Side-chain replacements in an antibody Fv directed at a DUF961 family protein

The target was a DUF961 family protein from Carnobacterium, with the sequence: MSLTKLVLKENELGKVMFNKYVRTISNYVGRKAIPVNEVYDVSTQNHGNIEVLVPSTAGKKAFPEGTLIKLENVAVEPRAGRINRDGSVTAYLDFAVFADDLKMEGK

The starting Fv, numbered sequentially along its heavy (H:) and light (L:) chains, was: VH: EVQLQQSGAELVKPGASVKLSCTSSGFSSTSSTFQWVKQRPEEGLEWIGRILLVMDIKKYDPKFQGKATITVDTSSNTAYLQLNSLTSEDTALYYCTRTGRYPGQYLAYWGQGTLVTVSA VL: DIQMTQSPASLSASVGETVTITCRASGNIYGYVSWFQQKQGKSPQLLVYSASNLADGVPSRFSGSGSGTQYSLKINSLQPEDFGTYYCQHYITVPRTFGGGTKLEIK

Backbone model:
């Protein structure tokens, strides 16, 4: 059993600014790449710069840098990671941020 | 009526610093950005950077990082551009701009420009 | 960084003619382009934003179009007051790069 996501309180991030699209995460079915998430770089008032994963089914967003946005249904998932430095591997705990969608503020 | 009033012309020596100001009036909202644009004599326009007022987020063209610093005093609706370590390459007109009424109207309002002359 | 290649660099035309100025972006800018007019000794003025939307007070003889990496400003029925220099600018990412300009000379 594992916990997959923790729901953030409303307004926990404060104002959010769109910076850029970063990449698409895909799963492979045979040789086909099936998009699963679109990853965006955003700036938040309360938690600095973060990456937000949004389902690809919400559509790929191409907003201008500096656009104020709202994230829908923000959730956080703990993730383990590794750093390899000069043959030494250090494990660390990081967090992935998910949203169901992101939209320009005021719509 | 919307106005952007910039500070007067500057004559400065190489190596000095200068701080230009731009005061806006007639705006009904503070949720926009101030931006700065450089135009050297007989040349095109160069975007310097902007400050997003609501989040106090500054972004610069990498060519101006270390050279330019943008600040704002929201109580007076005044943006500032500080230029450091001046050289002859910094001789130019400097415009402030502000976003318009509608989304996507970046650089909709322009100040009159401030001439900075760097001369020994 | 996204570069804007503007053409032509200069253009001569008679009053009443129709002219077209183009900008090519080095990457997709998704219609996030503005056009400016600068008359000699004056500040630039916004003509078009979001590729095709006229700014307040701009005559309808001006129009913008384009998509992807290719954008155009069209001036129908050229008037004497249209003489000056025209710039495009993208604003999808930082830096918000200007094109090199098109000097429009009447007659």
């Amino acid at each position: 059993m594992s916990l997959t996501k923790l729901v953030l309180k409303e307004n926990e991030l404060g104002k959010v600014m769109f910076n850029k699209y970063v990449r698409t995460i895909s799963n492979y079915v045979g040789r086909k790449a099936i998009p699963v998430n679109e990853v965006y770089d955003v700036s938040t008032q309360n938690h600095g710069n973060i990456e937000v994963l949004v389902p690809s089914t919400a559509g790929k967003k191409a907003f201008p840098e500096g656009t104020l946005i709202k994230l829908e249904n923000v959730a956080v998932e703990p993730r383990a990671g590794r750093i390899n430095r000069d043959g030494s591997v250090t494990a660390y705990l990081d967090f992935a941020v998910f949203a169901d969608d992101l939209k320009m503020e005021g719509k | 009526e919307v106005q952007l009033q910039q500070s007067g012309a500057e004559l400065v020596k190489p190596g000095a610093s200068v701080k230009l100001s731009c005061t806006s009036s007639g705006f009904s909202s503070t949720s926009s950005t101030f931006q700065w644009v450089k135009q050297r004599p007989e040349e095109g326009l160069e975007w310097i950077g902007r400050i997003l007022l609501v989040m106090d987020i500054k972004k610069y063209d990498p060519k101006f990082q270390g050279k330019a610093t943008i600040t704002v005093d929201t109580s007076s609706n005044t943006a500032y551009l500080q230029l450091n370590s001046l050289t002859s390459e910094d001789t130019a007109l400097y415009y402030c701009t502000r976003t318009g009424r509608y989304p996507g109207q970046y650089l909709a309002y322009w100040g009159q420009g401030t001439l900075v002359t760097v001369s020994a | 960084d996204i570069q804007m290649t503007q053409s032509p660099a200069s253009l001569s035309a008679s009053v009443g003619e129709t002219v077209t100025i183009t900008c090519r972006a080095s990457g997709n800018i998704y219609g996030y382009v503005s056009w400016f007019q600068q008359k000699q000794g004056k500040s630039p003025q916004l003509l078009v934003y979001s590729a095709s939307n006229l700014a307040d007070g701009v005559p309808s003889r001006f129009s913008g179009s384009g998509s992807g990496t290719q954008y155009s400003l069209k001036i129908n029925s050229l008037q004497p007051e249209d003489f000056g220099t025209y710039y495009c600018q993208h604003y999808i990412t930082v830096p918000r790069t200007f094109g090199g300009g098109t000097k429009l000379e009447i007659k």

All structures, and all gains, losses and ties in binding, were computational estimates rather than measurements.

Benchmarked against the starting sequence, the L:V94T variant ranked about equally for predicted binding. Valine in CDR-L3 had packed against target E65, whereas the similarly shaped but more polar threonine only grazed it. That contact apparently mattered little, and valine was retained.

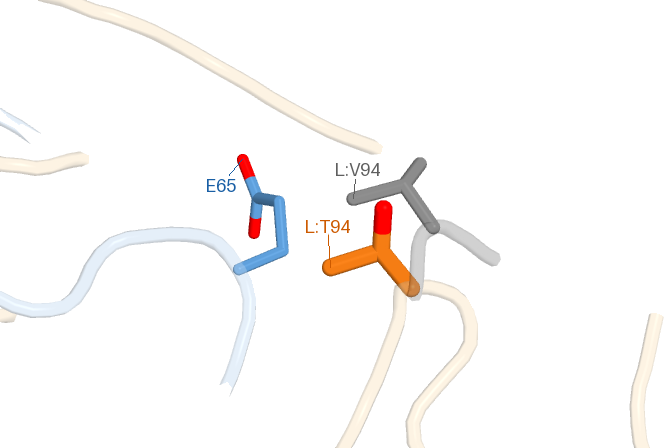
L:V94T beside target E65, with the old side chain gray, the new one orange and target residues blue. The close-ups each come from a single predicted structure, whose polar contacts are dashed; the text goes by what most predictions agree on, which may be fewer bonds.

When the H:I57F, L:T93H variant was set against the parent sequence, its modelled binding was inferior. H:I57 in CDR-H2 had rested on target M17, while L:T93 had scarcely reached target E65. The variant could not be positioned reliably, leaving the cause unresolved, and both replacements were dropped.

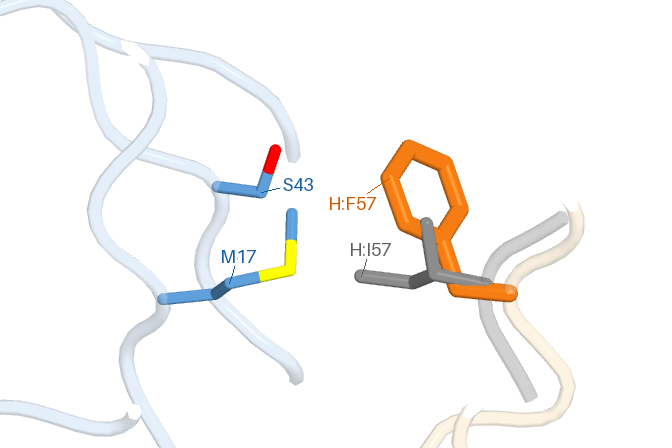
H:I57F with target M17 and S43.

For H:V54W with H:M55H, predicted affinity fell far below that of the parent sequence. In CDR-H2, valine had packed on target K15 and L68, and methionine on target K15, M17, S43, T44 and Q45. No dependable pose emerged. Rigid rings may have fitted poorly where a small side chain and a flexible one had lain, and neither was kept.

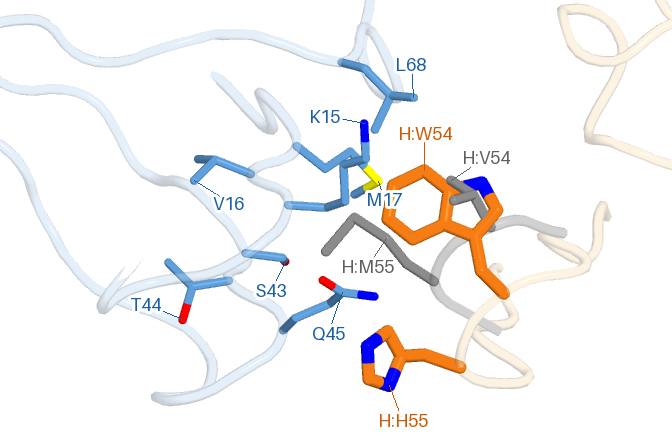
H:V54W and H:M55H, overlaid on the earlier pose, with target K15, M17, Q45 and L68 among the residues drawn.

The H:L52R, L:Y91F variant ranked far below the parent sequence for predicted binding. H:L52 had packed on target M17, and L:Y91 on target P64. Placing a charge against methionine may have been costly, but the pose was uncertain and the loss of the tyrosine hydroxyl was not tested separately. The pair was discarded.

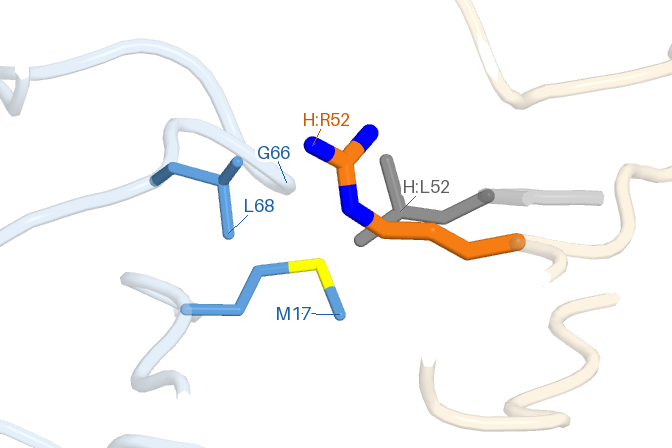
H:L52R with target M17, G66 and L68.

Compared with the parent sequence, H:S31D showed superior modelled binding. Serine in CDR-H1 had made no stable contact, whereas aspartate formed a salt bridge with target K15 and packed on target L68. These gains evidently outweighed any repulsion from nearby target E105, and the variant became the parent sequence.

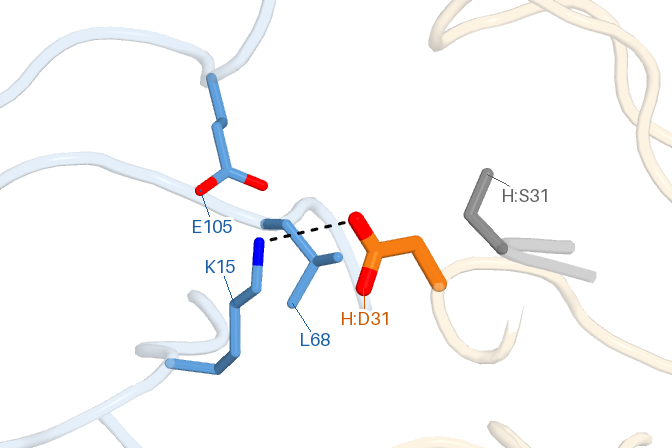
H:S31D with target K15, L68 and E105.

Predicted affinity for H:L52F with L:Y32N declined steeply from that of the parent sequence. Leucine had contacted target M17, and the CDR-L1 tyrosine had packed on target P64 and M104. Crowding at the first site or loss of the ring at the second might have been responsible, but no reliable pose was obtained. Neither replacement was kept.

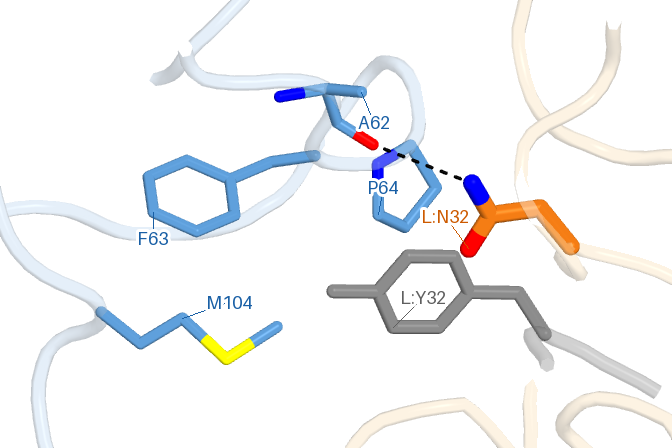
L:Y32N with target A62, F63, P64 and M104.

Benchmarked against the parent sequence, L:Y30S ranked lower for predicted binding. The CDR-L1 tyrosine had packed on target A62, which serine hardly reached, and neighboring L:Y32 lost its contact with target M104. Serine was probably too small to cover this surface, and tyrosine stayed.

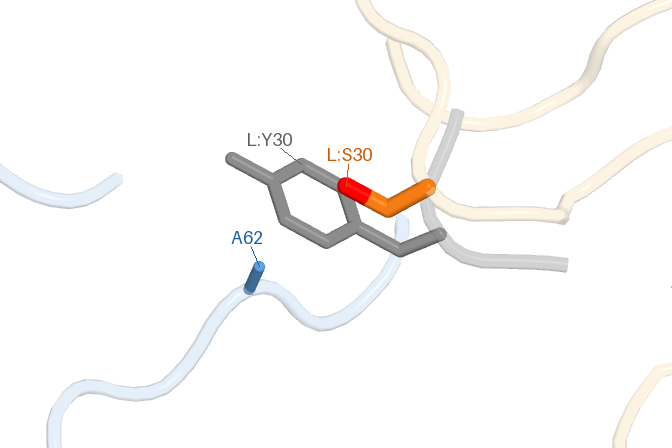
L:Y30S beside target A62.

The modelled binding of H:D31F was far inferior to that of the parent sequence. Aspartate had paired with target K15 and packed on target L68. The variant had no trustworthy pose, but uncharged phenylalanine could not have supplied the salt bridge, a likely reason for the loss. Aspartate was retained.

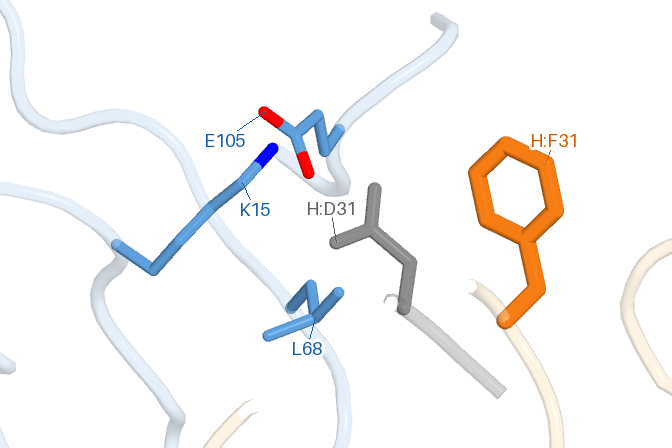
H:D31F with target K15, L68 and E105.

For H:P103E with L:Y32F, predicted affinity improved on the parent sequence. The CDR-H3 proline had only brushed target E105, and glutamate made no lasting contact. L:F32 still packed on target P64, with target F63 replacing M104 as its other partner. Elsewhere, H:Y102 gained packing on target G106, while H:Q105 packed on target P64 and hydrogen-bonded to the target G66 backbone. Removing proline may have let the loop settle, although neither replacement was tested alone. Both were carried forward.

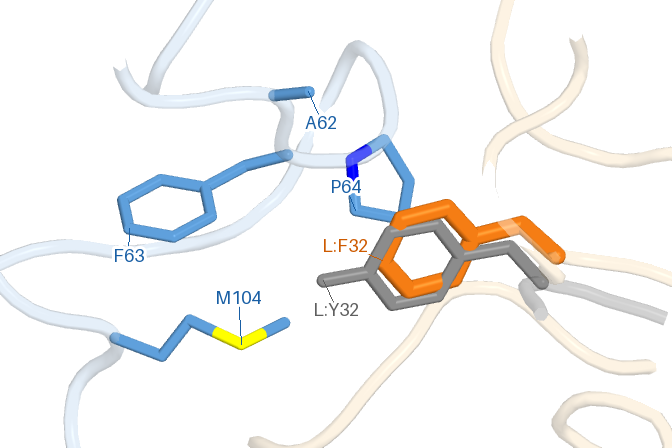
L:Y32F with target A62, F63, P64 and M104.

The H:M55L, H:R101A variant ranked above this new parent sequence for predicted binding. Leucine kept methionine's contacts with target M17, S43 and Q45, but not K15 or T44. In CDR-H3, arginine had lacked a stable partner, whereas alanine packed on target L68 and formed a backbone-to-backbone hydrogen bond with it.

H:Y102 also reached target L68, the H:G104 backbone bonded to target T67, and H:D31 gained packing on target K15 and no longer lay close to target E105, although H:Q105 left target P64. A closer fit of CDR-H3 plausibly contributed, but the credit could not be divided. Both replacements entered the parent sequence.

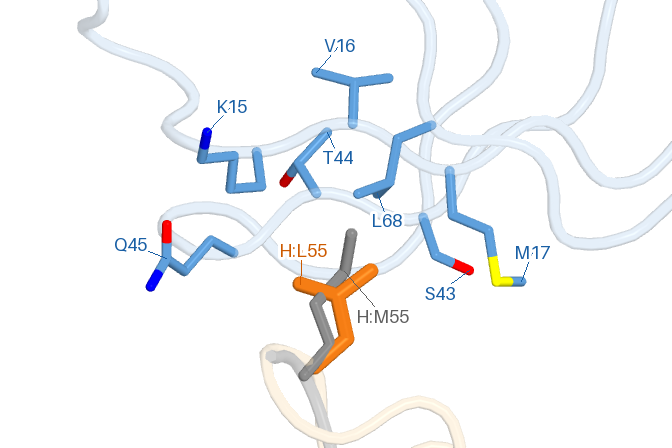
H:M55L with target M17, S43, Q45 and surrounding residues.

Set against the parent sequence, H:D31L showed far inferior modelled binding and was discarded. Leucine preserved the packing on target K15 and L68 but lost the salt bridge, and H:A101 and H:Y102 lost their hold on target L68. Together with the phenylalanine result, this suggested that the position needed charge more than nonpolar surface.

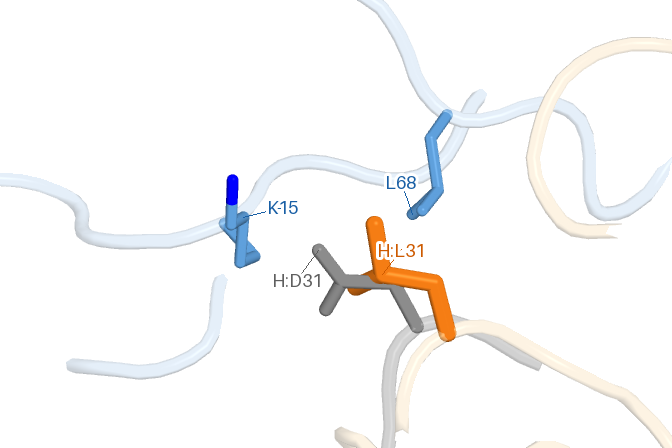
H:D31L with target K15 and L68.

With H:G104Y and L:V94H, predicted affinity declined from that of the parent sequence. Tyrosine lost glycine's backbone hydrogen bond to target T67, while histidine kept valine's packing on target E65 and added a backbone hydrogen bond to it. H:K59 replaced H:R50 in a salt bridge with target E65, H:A101 lost its bond to target L68, and H:D31 again approached target E105. The new contacts apparently did not offset the disturbed CDR-H3 bonds, and the pair was dropped.

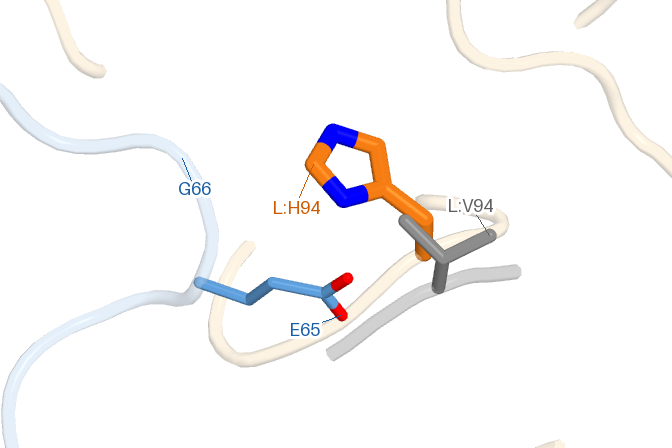
L:V94H with target E65 and G66.

The H:A101I, L:R96H variant ranked below the parent sequence for predicted binding and was not kept. Isoleucine preserved both of alanine's interactions with target L68. In CDR-L3, however, arginine had held target E65 by a salt bridge and a hydrogen bond to its backbone, and the shorter, largely neutral histidine did neither. H:R50 also lost its bridge to target E65, though H:K59 gained one. Weaker anchoring of this glutamate was a plausible cause, but isoleucine's part remained unknown.

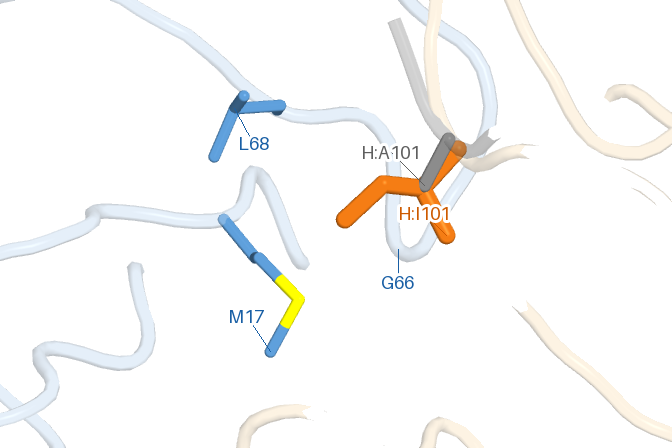
H:A101I with target M17, G66 and L68.

Modelled binding of L:Y30W was inferior to that of the parent sequence. Tryptophan packed on target A62 just as tyrosine had, so the contacts did not explain the decline. Tyrosine was retained.

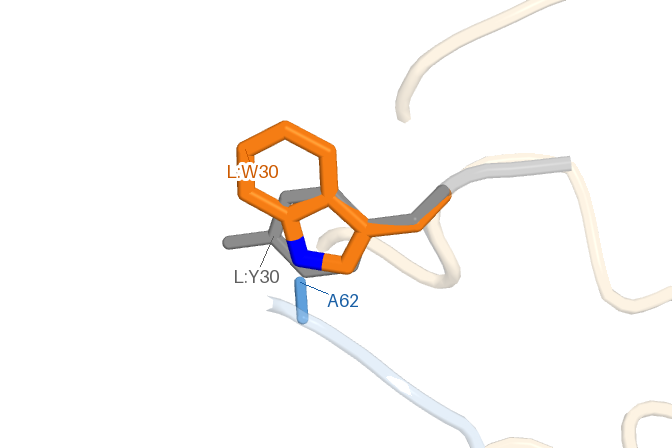
L:Y30W beside target A62.

For L:I92P, predicted affinity fell far below that of the parent sequence. Isoleucine in CDR-L3 had formed a backbone-to-backbone hydrogen bond with target E65. Proline lacks an amide hydrogen and restricts the backbone, so it may have disrupted this pairing, although no reliable pose was available to show it. The replacement was discarded.

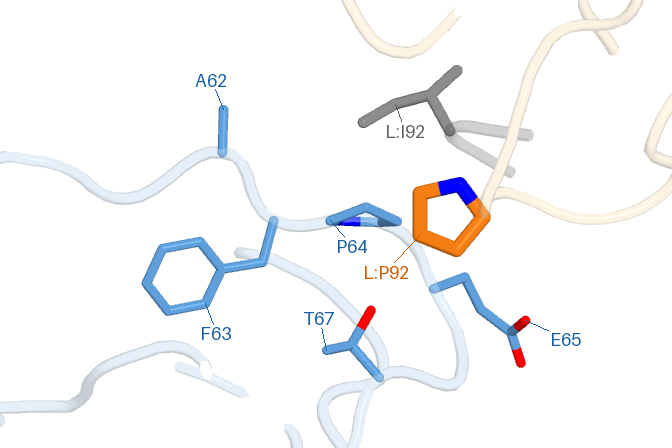
L:I92P, overlaid on the earlier pose, with target A62, F63, P64, E65 and T67.

The best design carried H:S31D, H:M55L, H:R101A, H:P103E and L:Y32F. It ranked far above the start for predicted binding and had a confidently modelled interface. Its sequence was: VH: EVQLQQSGAELVKPGASVKLSCTSSGFSSTDSTFQWVKQRPEEGLEWIGRILLVLDIKKYDPKFQGKATITVDTSSNTAYLQLNSLTSEDTALYYCTRTGAYEGQYLAYWGQGTLVTVSA VL: DIQMTQSPASLSASVGETVTITCRASGNIYGFVSWFQQKQGKSPQLLVYSASNLADGVPSRFSGSGSGTQYSLKINSLQPEDFGTYYCQHYITVPRTFGGGTKLEIK

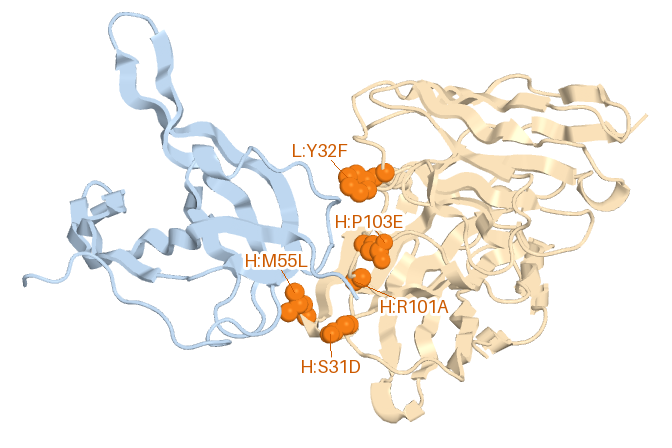
The final complex, with the target pale blue, the binder pale orange and the changed side chains as orange spheres.

Overall, the predictions favored charged partners at two target sites: aspartate at H:31 for K15, and arginines at H:50 and L:96 for E65. They favored aliphatic side chains at H:52, H:55 and H:57 around target M17, and valine at H:54 against target K15. Aromatic rings covered target A62 and P64, with tyrosine at L:30 and L:91 and phenylalanine at L:32. Hydrogen bonds involving the backbone joined L:I92 to target E65, and H:Q105, H:G104 and H:A101 to target G66, T67 and L68, respectively.

The clearest replacements to avoid were nonpolar residues at H:31, proline at L:92, and serine or tryptophan at L:30. Rings or arginine in the aliphatic CDR-H2 patch, tyrosine at H:104 and histidine at L:96 also appeared unfavorable, although that evidence came only from paired replacements.